# Antibody design against a Streptococcus tail assembly chaperone

A phenylalanine on a strand is the most distinctive residue of this site on the Streptococcus tail assembly chaperone. The site spans two short strands, the loop between them and nearby helices.

Target sequence: MQLTINDKTYEVRFGVKFVRAMDEKYRLNSNGVEFGAGLEATAGFLLNQKITTLADYLYYGTITEKPRPSQNDIDDYLDTVEDIEAVFNEVVAELEASNASKLYIAKAKKEILANQA

Starting antibody Fv: VH: EVQLVESGGGLVQPGGSLRLSCVASGLYSLVEAYSWVRQAPGKGLEWVSAIIEVPNKTYYSDSVKGRFTISRDSSMNTLYLQMDSLRVEDTAVYFCARELLQVQPKGKNNANYFEYWGQGTLVTVSS VL: QSVVTQPPSVSAAPGQKVTISCSGGSFDDDKVAISWYQQLPGTAPKLLIYDNNKRASGIPDRFSGSKSGTSATLDITGLQTGDEADYYCGTWDDSIKENVFGGGTKLTVL

This is the structural model for those sequences.
């Protein structure tokens, strides 16, 4: 998946570096144990089209790029993109295709369907 | 929209067994933490057991360790409490509770907060 | 051996303010966070306050919490007859690896 921002093209990759960065951001604590739970805590929000979750996925999905887009660049891109739903759908498709994320996204979809019964 | 519904309570003799169920609905997060909390008649709240799905860990109060087993079936959104070797002092209303998990600064906050509660199921252990 | 202490009862008149206390030796640690629960007669507990002073969703601002030293407090202003309930504080005790509740405080609105 590619982003074009200010005539620069960035590659979005949902690999292990992406997952590790998400785990560093999303720190949870329960029963005296602190742990990273990036995709576990956010995949449901992404599937329910939460815009700030989309921004984080794109921002951390570009962590391997040099130069890298800023958080502000990602936020401005999302504010001005013509078809925001297409961006959500493309991100979900890339997550489903990546070894690092496909099991998490599949489980999240299953949980959402089970809760709608 | 989150609902928790317990079932499986009843009358049992000392030394007997019961399995409690808690069906959760309105949830879509992969990171879920649940507890069983009990309340003996006329008494206060007593935490019994907890489960975290990620990392997959279980916790027990000393009063029930070795006798009770907490488990979860994520495909059915169902929490279980298997209670074996029941004693008269285990007589209580058993509540299923979901913990409030929030992003925290690294190295902060060791507390569990019970955001959602079921209405409870009564377990009576008597001869 | 964790001891979390609450007074067994408090009372005040409608429209008044009441303070319910909760104390424990571990509370002086910044990593220890206190929660508060309301239990109306014949019902399940309801989360009021978490992380010492944050209100749960849907809880009016006349409920407030704080923690200082070995003590935590729940303040209720503008008391209503519907506030008559049992109130519990709760915390995680890392020394015994258990969640612990106070003994509960019965609030009577007279």
């Amino acid at each position: 998946m590619q982003l074009t921002i200010n005539d620069k093209t960035y590659e979005v990759r949902f690999g292990v570096k992406f997952v590790r960065a998400m785990d560093e951001k999303y720190r949870l604590n329960s029963n005296g144990v602190e742990f990273g739970a990036g995709l576990e805590a956010t995949a449901g929000f992404l599937l329910n089209q939460k815009i700030t979750t989309l921004a984080d996925y794109l921002y951390y999905g570009t962590i391997t790029e040099k130069p890298r887009p800023s958080q502000n660049d990602i936020d401005d891109y999302l504010d001005t993109v013509e078809d925001i739903e297409a961006v959500f759908n493309e991100v979900v498709a890339e997550l489903e295709a990546s070894n690092a994320s496909k099991l998490y996204i599949a489980k999240a979809k299953k949980e959402i369907l089970a809760n709608q019964a | 929209e989150v609902q928790l519904v317990e079932s499986g309570g009843g009358l049992v003799q000392p030394g007997g067994s019961l399995r409690l169920s808690c069906v959760a609905s309105g949830l879509y997060s992969l990171v879920e933490a649940y507890s069983w909390v009990r309340q003996a008649p006329g008494k206060g709240l007593e935490w019994v057991s907890a489960i975290i799905e990620v990392p997959n860990k279980t916790y027990y109060s000393d009063s029930v360790k070795g006798r009770f087993t907490i488990s979860r079936d994520s495909s059915m959104n169902t929490l279980y409490l298997q209670m074996d070797s029941l004693r008269v002092e285990d007589t209580a209303v058993y509540f299923c509770a979901r913990e409030l998990l929030q992003v925290q600064p690294k190295g902060k906050n060791n507390a569990n907060y019970f955001e959602y509660w079921g209405q409870g199921t009564l377990v009576t252990v008597s001869s | 051996q964790s001891v979390v202490t609450q007074p067994p009862s408090v009372s005040a008149a409608p429209g008044q303010k009441v303070t319910i206390s909760c104390s424990g030796g571990s509370f002086d640690d910044d990593k220890v966070a206190i929660s508060w629960y309301q239990q109306l007669p014949g019902t399940a507990p309801k989360l009021l306050i978490y992380d010492n002073n944050k209100r749960a969703s849907g809880i009016p601002d006349r409920f407030s919490g704080s923690k200082s030293g070995t003590s935590a407090t729940l303040d209720i202003t503008g008391l209503q007859t519907g506030d008559e309930a049992d109130y519990y504080c709760g915390t995680w005790d890392d020394s015994i690896k258990e969640n612990v509740f106070g003994g509960g405080t019965k609030l009577t609105v007279l």

All structures and outcomes here are predicted, and none comes from measurement. Numbering is sequential along each chain. Antibody residues are marked VH or VL, and unmarked residues belong to the target.

Mutant 1. With arginine in place of VH Tyr28, VH Val103 and VH Lys108, and isoleucine in place of VL Asn99, predicted affinity falls. Neither this mutant nor the starting antibody can be placed reliably on the target, so contacts offer no explanation. The starting design stays.

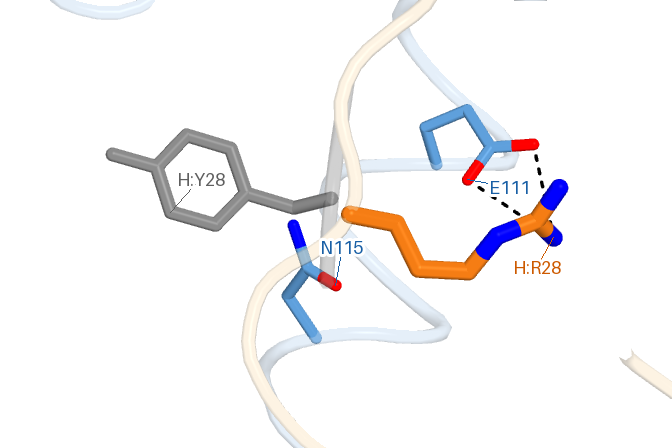
Arginine (orange) in place of VH Tyr28 (gray), with target Glu111 and Asn115 (blue) and the old binder laid onto the new pose. Throughout, dashed lines are the polar contacts of just the one model drawn; the text goes by what most predictions agree on, which may be fewer bonds.

Mutant 2. For serine in place of VH Leu30, aspartate in place of VH Asn112 and tyrosine in place of VL Trp92, the binding outlook is likely positive. A credible pose emerges, with VH Ser30 of CDR-H1 against Glu40. VH Asp112 and VL Tyr92 both hydrogen-bond to the backbone of Asn31, which may anchor the loop between the strands. No substitution is tested alone, and all three carry forward.

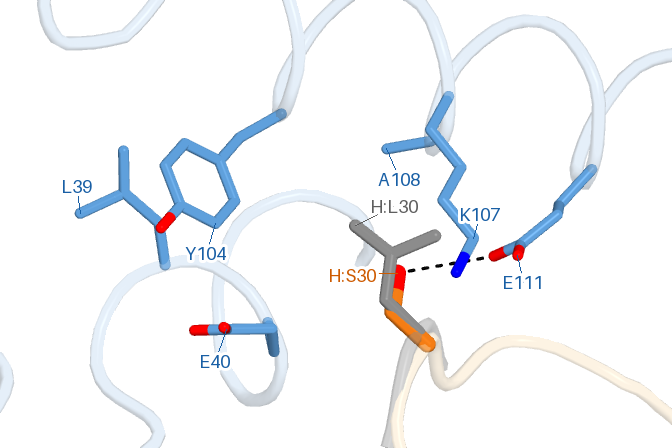
Serine in place of VH Leu30, with target Glu40, Lys107 and Glu111.

Mutant 3. Threonine in place of VH Ser29, with isoleucine in place of VH Pro55, is likely beneficial for binding relative to the best design so far. VH Thr29 only grazes Ala41 and Phe45, where serine grazed Glu111. VH Ile55 lies against Phe35, as proline did. The benefit may be indirect: VH Val54 now meets Phe35, VH Leu101 meets Leu28, and VL Asn99 hydrogen-bonds to Asn31. Both substitutions are kept.

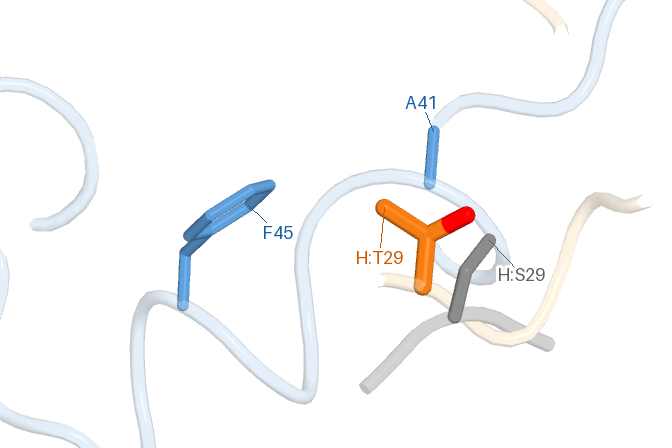
Threonine in place of VH Ser29, with target Ala41 and Phe45.

Mutant 4. The predicted outcome of leucine in place of VH Val31 and arginine in place of VH Gln102 is an improvement. Leucine keeps Glu40 and Ala41 but gives up Leu28, Phe35 and Ala37, while VH position 102 stays peripheral. A backbone hydrogen bond with Asn115 passes from VH Leu27 to VH Tyr28, VH Ser30 gains one with Glu111, and VH Tyr59 reaches Val33. These adjustments may explain the gain, and both substitutions stay.

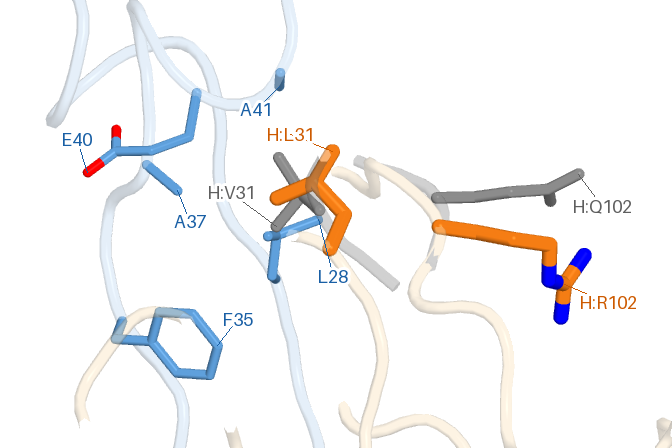
Leucine in place of VH Val31 and arginine in place of VH Gln102, with target Leu28, Phe35, Glu40 and Ala41.

Mutant 5. The mutant with leucine in place of VH Val54 is predicted to bind tighter than the best design so far, and replaces it. This CDR-H2 residue keeps Phe35 but loses Glu40, and VH Val103 leaves Leu28. The longer side chain may fit the aromatic ring better, though the contacts alone do not explain the gain.

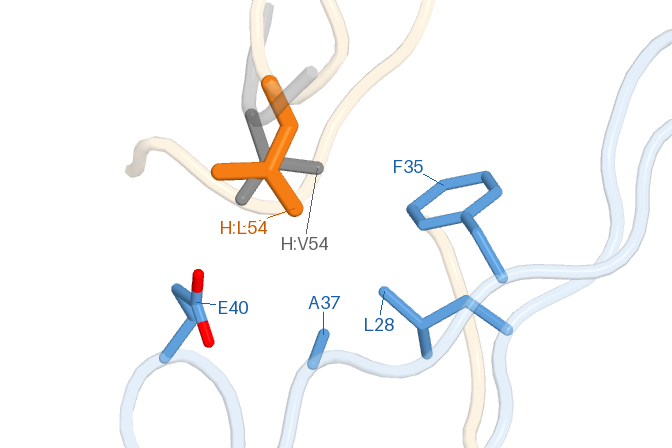
Leucine in place of VH Val54, with target Phe35 and Glu40.

Mutant 6. With glycine in place of VH Ile55 and leucine in place of VH Asn109, modelled affinity falls sharply. Glycine has no side chain to cover Phe35, a plausible cost, and leucine merely brushes Asn29 and Gly32. VH Glu99 also loses its hydrogen bond to target Ser30. Neither substitution is kept.

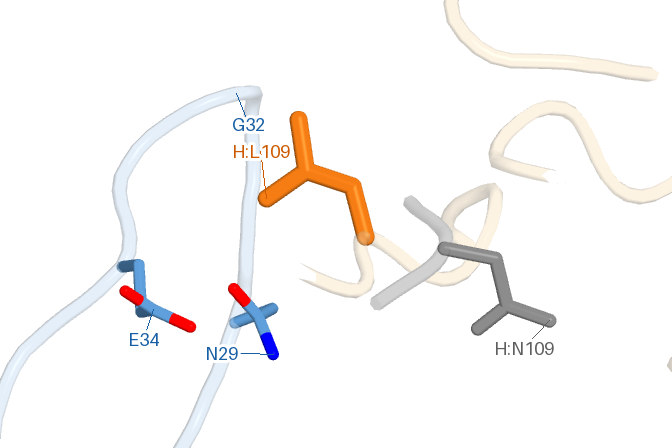
Leucine in place of VH Asn109, with target Asn29, Gly32 and Glu34.

Mutant 7. For arginine in place of VH Leu101 and tyrosine in place of VH Asn110, the predicted binding outlook is strongly negative. In CDR-H3, leucine rested on Leu28, whereas arginine hardly reaches it. A charge probably suits this nonpolar neighbour poorly. The tyrosine adds contact with Gly32, but the pair is dropped.

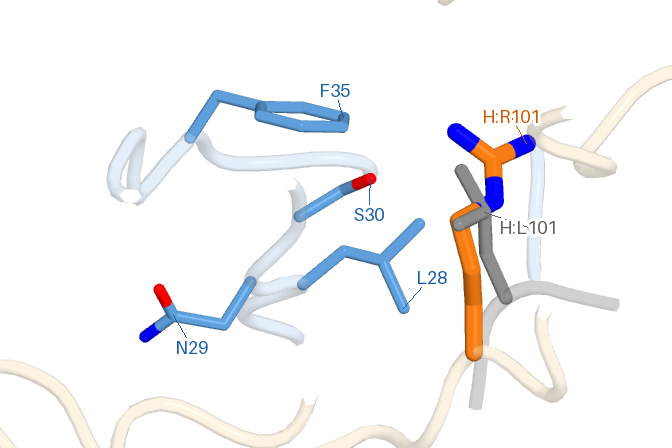
Arginine in place of VH Leu101, with target Leu28 and Ser30.

Mutant 8. Isoleucine in place of VH Leu54, with proline in place of VH Arg102, is likely detrimental to binding. Isoleucine still meets Phe35 and proline remains peripheral, but VH Tyr59 loses Val33. Altered branching or a stiffer backbone might shift the loops. Both are discarded.

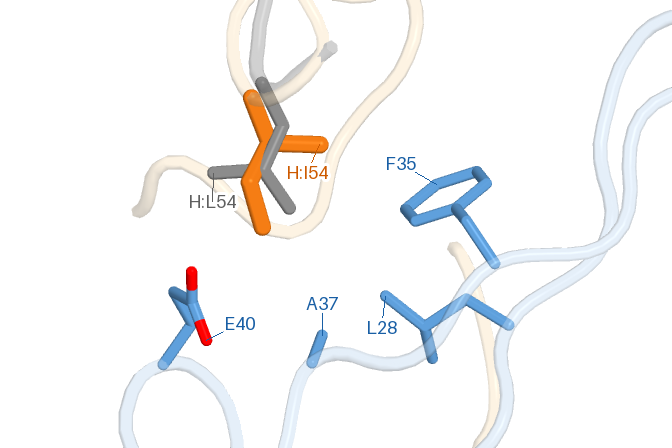
Isoleucine in place of VH Leu54, with target Phe35 and Glu40.

Mutant 9. The computed outcome of phenylalanine in place of VH Val103, glutamine in place of VH Asn109 and arginine in place of VL Tyr92 is a large loss. Phenylalanine adds Leu28 and Ala41 to valine's contact with Tyr26, and glutamine settles against Asn29. Arginine keeps the hydrogen bond to Asn31 but loses Gly32. These contacts do not account for so large a drop, and the mutant is set aside.

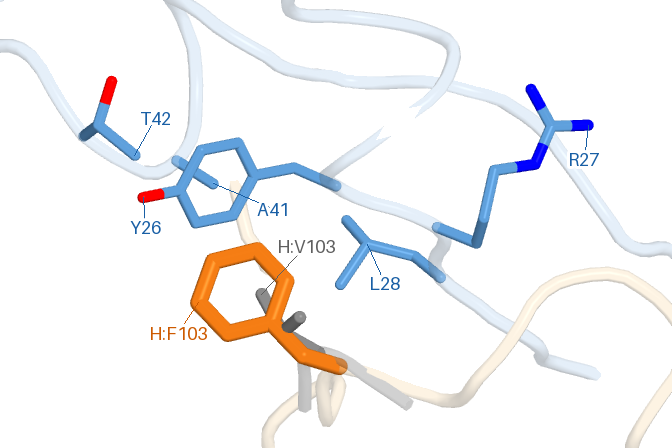
Phenylalanine in place of VH Val103, with target Tyr26, Leu28 and Ala41.

Mutant 10. The mutant with arginine in place of VH Gln104 and glycine in place of VH Asn109 is expected to bind tighter. Arginine preserves the main-chain hydrogen bond with Arg27, glycine skims Asn29 as asparagine did, and VH Leu54 slips off Phe35. The contacts show no clear cause, although glycine might ease the bend of CDR-H3. This becomes the best design so far.

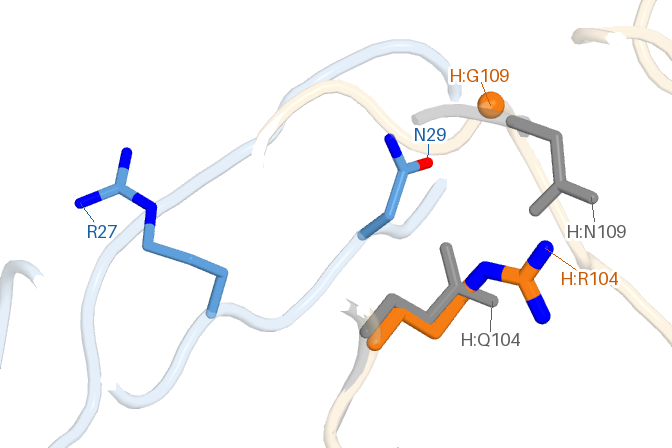
Arginine in place of VH Gln104 and glycine in place of VH Asn109, with target Arg27 and Asn29.

Mutant 11. With phenylalanine in place of VH Tyr28 and glycine in place of VH Leu54, predicted affinity drops steeply. Phenylalanine still touches Asn115 but loses Ala114 and the backbone hydrogen bond. Glycine gives up leucine's contact with Glu40, and VH Leu31 moves from Glu40 and Ala41 to Leu28 and Phe35. The hold on the helices appears to loosen, and neither substitution stays.

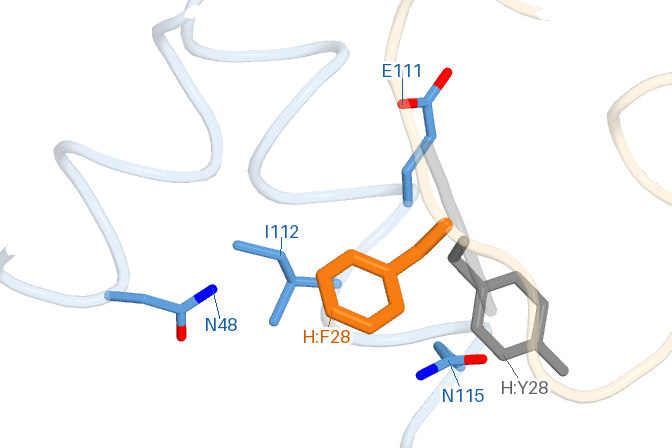
Phenylalanine in place of VH Tyr28, with target Glu111, Ile112 and Asn115 and the old binder laid onto the new pose.

Mutant 12. For phenylalanine in place of VH Arg102 and proline in place of VH Arg104, the binding outlook is likely very negative. Phenylalanine makes only glancing contacts. Proline, which restricts the backbone and lacks an amide hydrogen, loses the bond with Arg27. VH Lys106 loses Arg27 and its salt bridge to Glu24, and VH Gly107 its hydrogen bond to Glu34. New main-chain bonds to Asn29 suggest a rearranged CDR-H3. The pair is rejected.

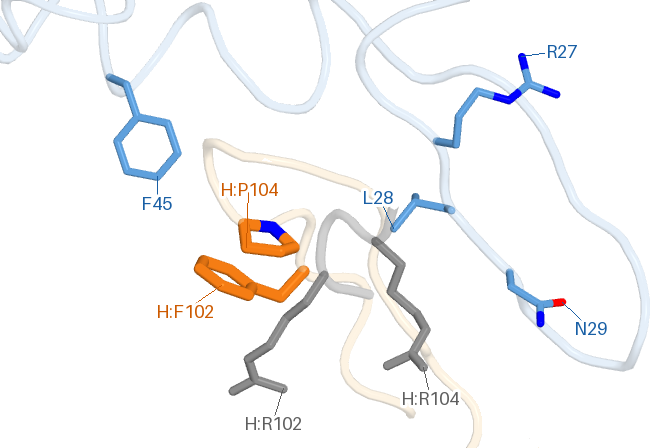
Phenylalanine in place of VH Arg102 and proline in place of VH Arg104, with target Arg27, Leu28, Asn29 and Phe45.

Mutant 13. Histidine in place of both VH Tyr28 and VH Arg104, methionine in place of VH Ser30 and asparagine in place of VH Ala111 are together likely detrimental to binding. VH His104 adds contacts along the strands, VH Met30 adds them on the helices, and VH Asn111 stays marginal. VH His28 keeps its backbone bond but loses tyrosine's packing against Ala114 and Asn115, which may outweigh those additions. None is retained.

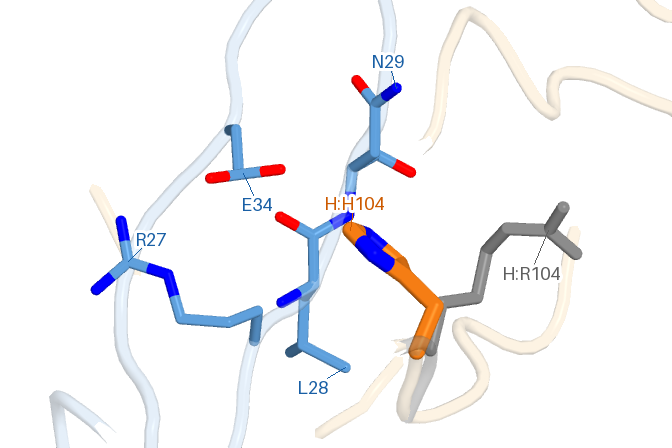
Histidine in place of VH Arg104, with target Arg27, Leu28, Asn29 and Glu34.

Mutant 14. The predicted outcome of glycine in place of VH Lys108, serine in place of VH Ala111 and proline in place of VL Asp30 is essentially no change. These positions have little or no target contact before or after. VH Leu54 regains Phe35, but the best design so far stands.

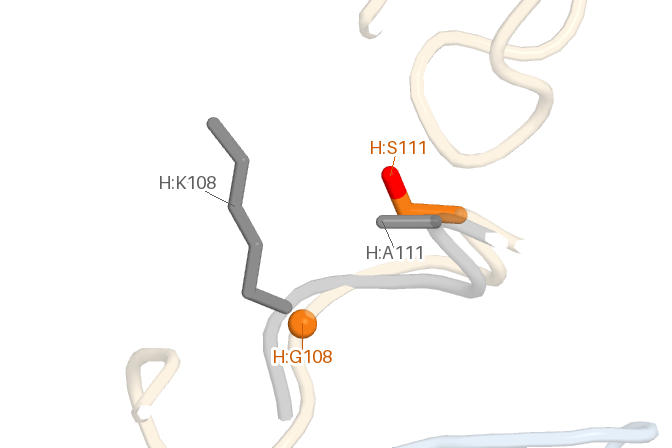
Glycine in place of VH Lys108 and serine in place of VH Ala111, with no target residue close enough to draw.

Mutant 15. The mutant with serine in place of VH Glu32, VH Lys57 and VH Ala111, and valine in place of VL Ile96, is predicted to bind tighter. None of these positions engages the target firmly before or after, so the effect is probably indirect. VH Ser30 gains a hydrogen bond to Lys107, VH Leu54 returns to Phe35, and VH Leu101 reaches target Ser30, which loses its bond with VH Glu99. All four carry forward.

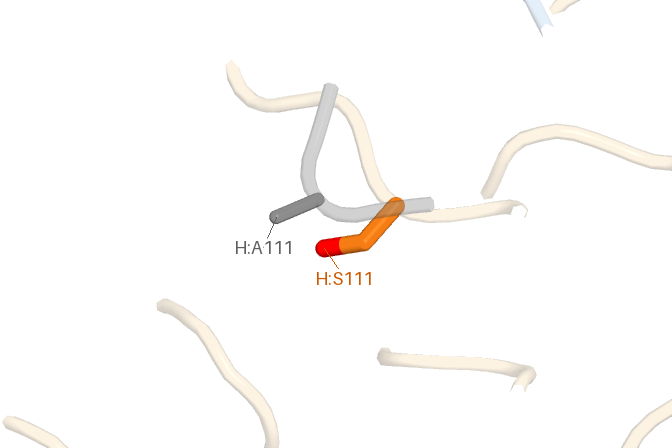
Serine in place of VH Ala111, with no target residue close enough to draw.

Mutant 16. With valine in place of VH Leu101 and glycine in place of VH Ser111, computed affinity falls. Valine retains Leu28 and Ser30, while glycine loses a faint contact with Asn29. Despite gains elsewhere, VH Lys106 leaves Arg27 and VH Gly107 loses its bond to Glu34, suggesting a less well seated CDR-H3. Neither is kept.

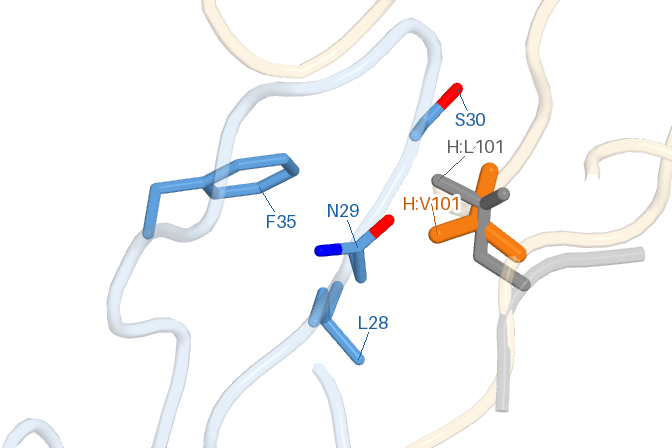
Valine in place of VH Leu101, with target Leu28 and Ser30.

Mutant 17. For valine in place of VH Leu101, methionine in place of VH Arg102, isoleucine in place of VH Arg104 and asparagine in place of VH Lys106, the predicted binding outlook is strongly negative. Valine holds only Leu28, and methionine remains peripheral. VH positions 104, 106 and 107 lose their bonds with Arg27, Glu24 and Glu34, respectively. New main-chain bonds from VH Gly109 apparently cannot compensate, and the mutant is dropped.

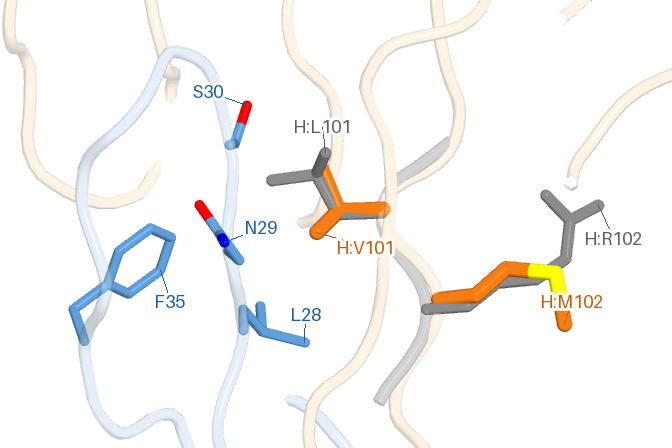
Valine in place of VH Leu101 and methionine in place of VH Arg102, with target Leu28, Ser30 and Phe35.

The best design overall is mutant 15, which has a confidently modelled interface and is predicted to bind far better than the start.

Final sequence: VH: EVQLVESGGGLVQPGGSLRLSCVASGLYTSLSAYSWVRQAPGKGLEWVSAIIELINSTYYSDSVKGRFTISRDSSMNTLYLQMDSLRVEDTAVYFCARELLRVRPKGKGNSDYFEYWGQGTLVTVSS VL: QSVVTQPPSVSAAPGQKVTISCSGGSFDDDKVAISWYQQLPGTAPKLLIYDNNKRASGIPDRFSGSKSGTSATLDITGLQTGDEADYYCGTYDDSVKENVFGGGTKLTVL

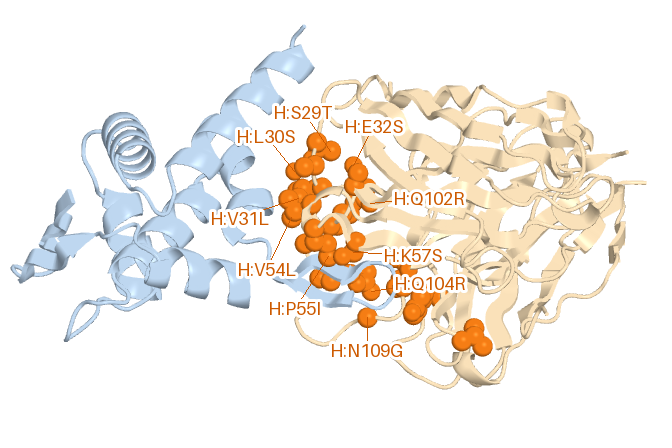
The final complex, with the target pale blue, the binder pale orange and side chains that differ from the start as orange spheres.

The predictions favor aliphatic side chains over the target's strands: VH Ile52, VH Leu54 and VH Ile55 around Phe35, and VH Leu101 on Leu28, with VH Val103 on nearby Tyr26. Only leucine at VH position 54 is supported by an isolated substitution, so the other preferences are inferred.

The Asn31 loop takes hydrogen bonds from VH Asp112 and VL Asn99, and aromatic packing from VH Tyr59 and VL Tyr92. CDR-H3 fares best with its backbone bonded to Arg27 and Glu34 and the positive charge of VH Lys106 beside Glu24. On the helices, the favored set is aromatic VH Tyr28, small polar VH Ser30 and nonpolar VH Leu31.

The predictions argue against combinations that put glycine at VH position 54 or 55, arginine at VH position 101 or VL position 92, or proline or isoleucine at VH position 104. They also give no reason to add bulk simply to make more contacts.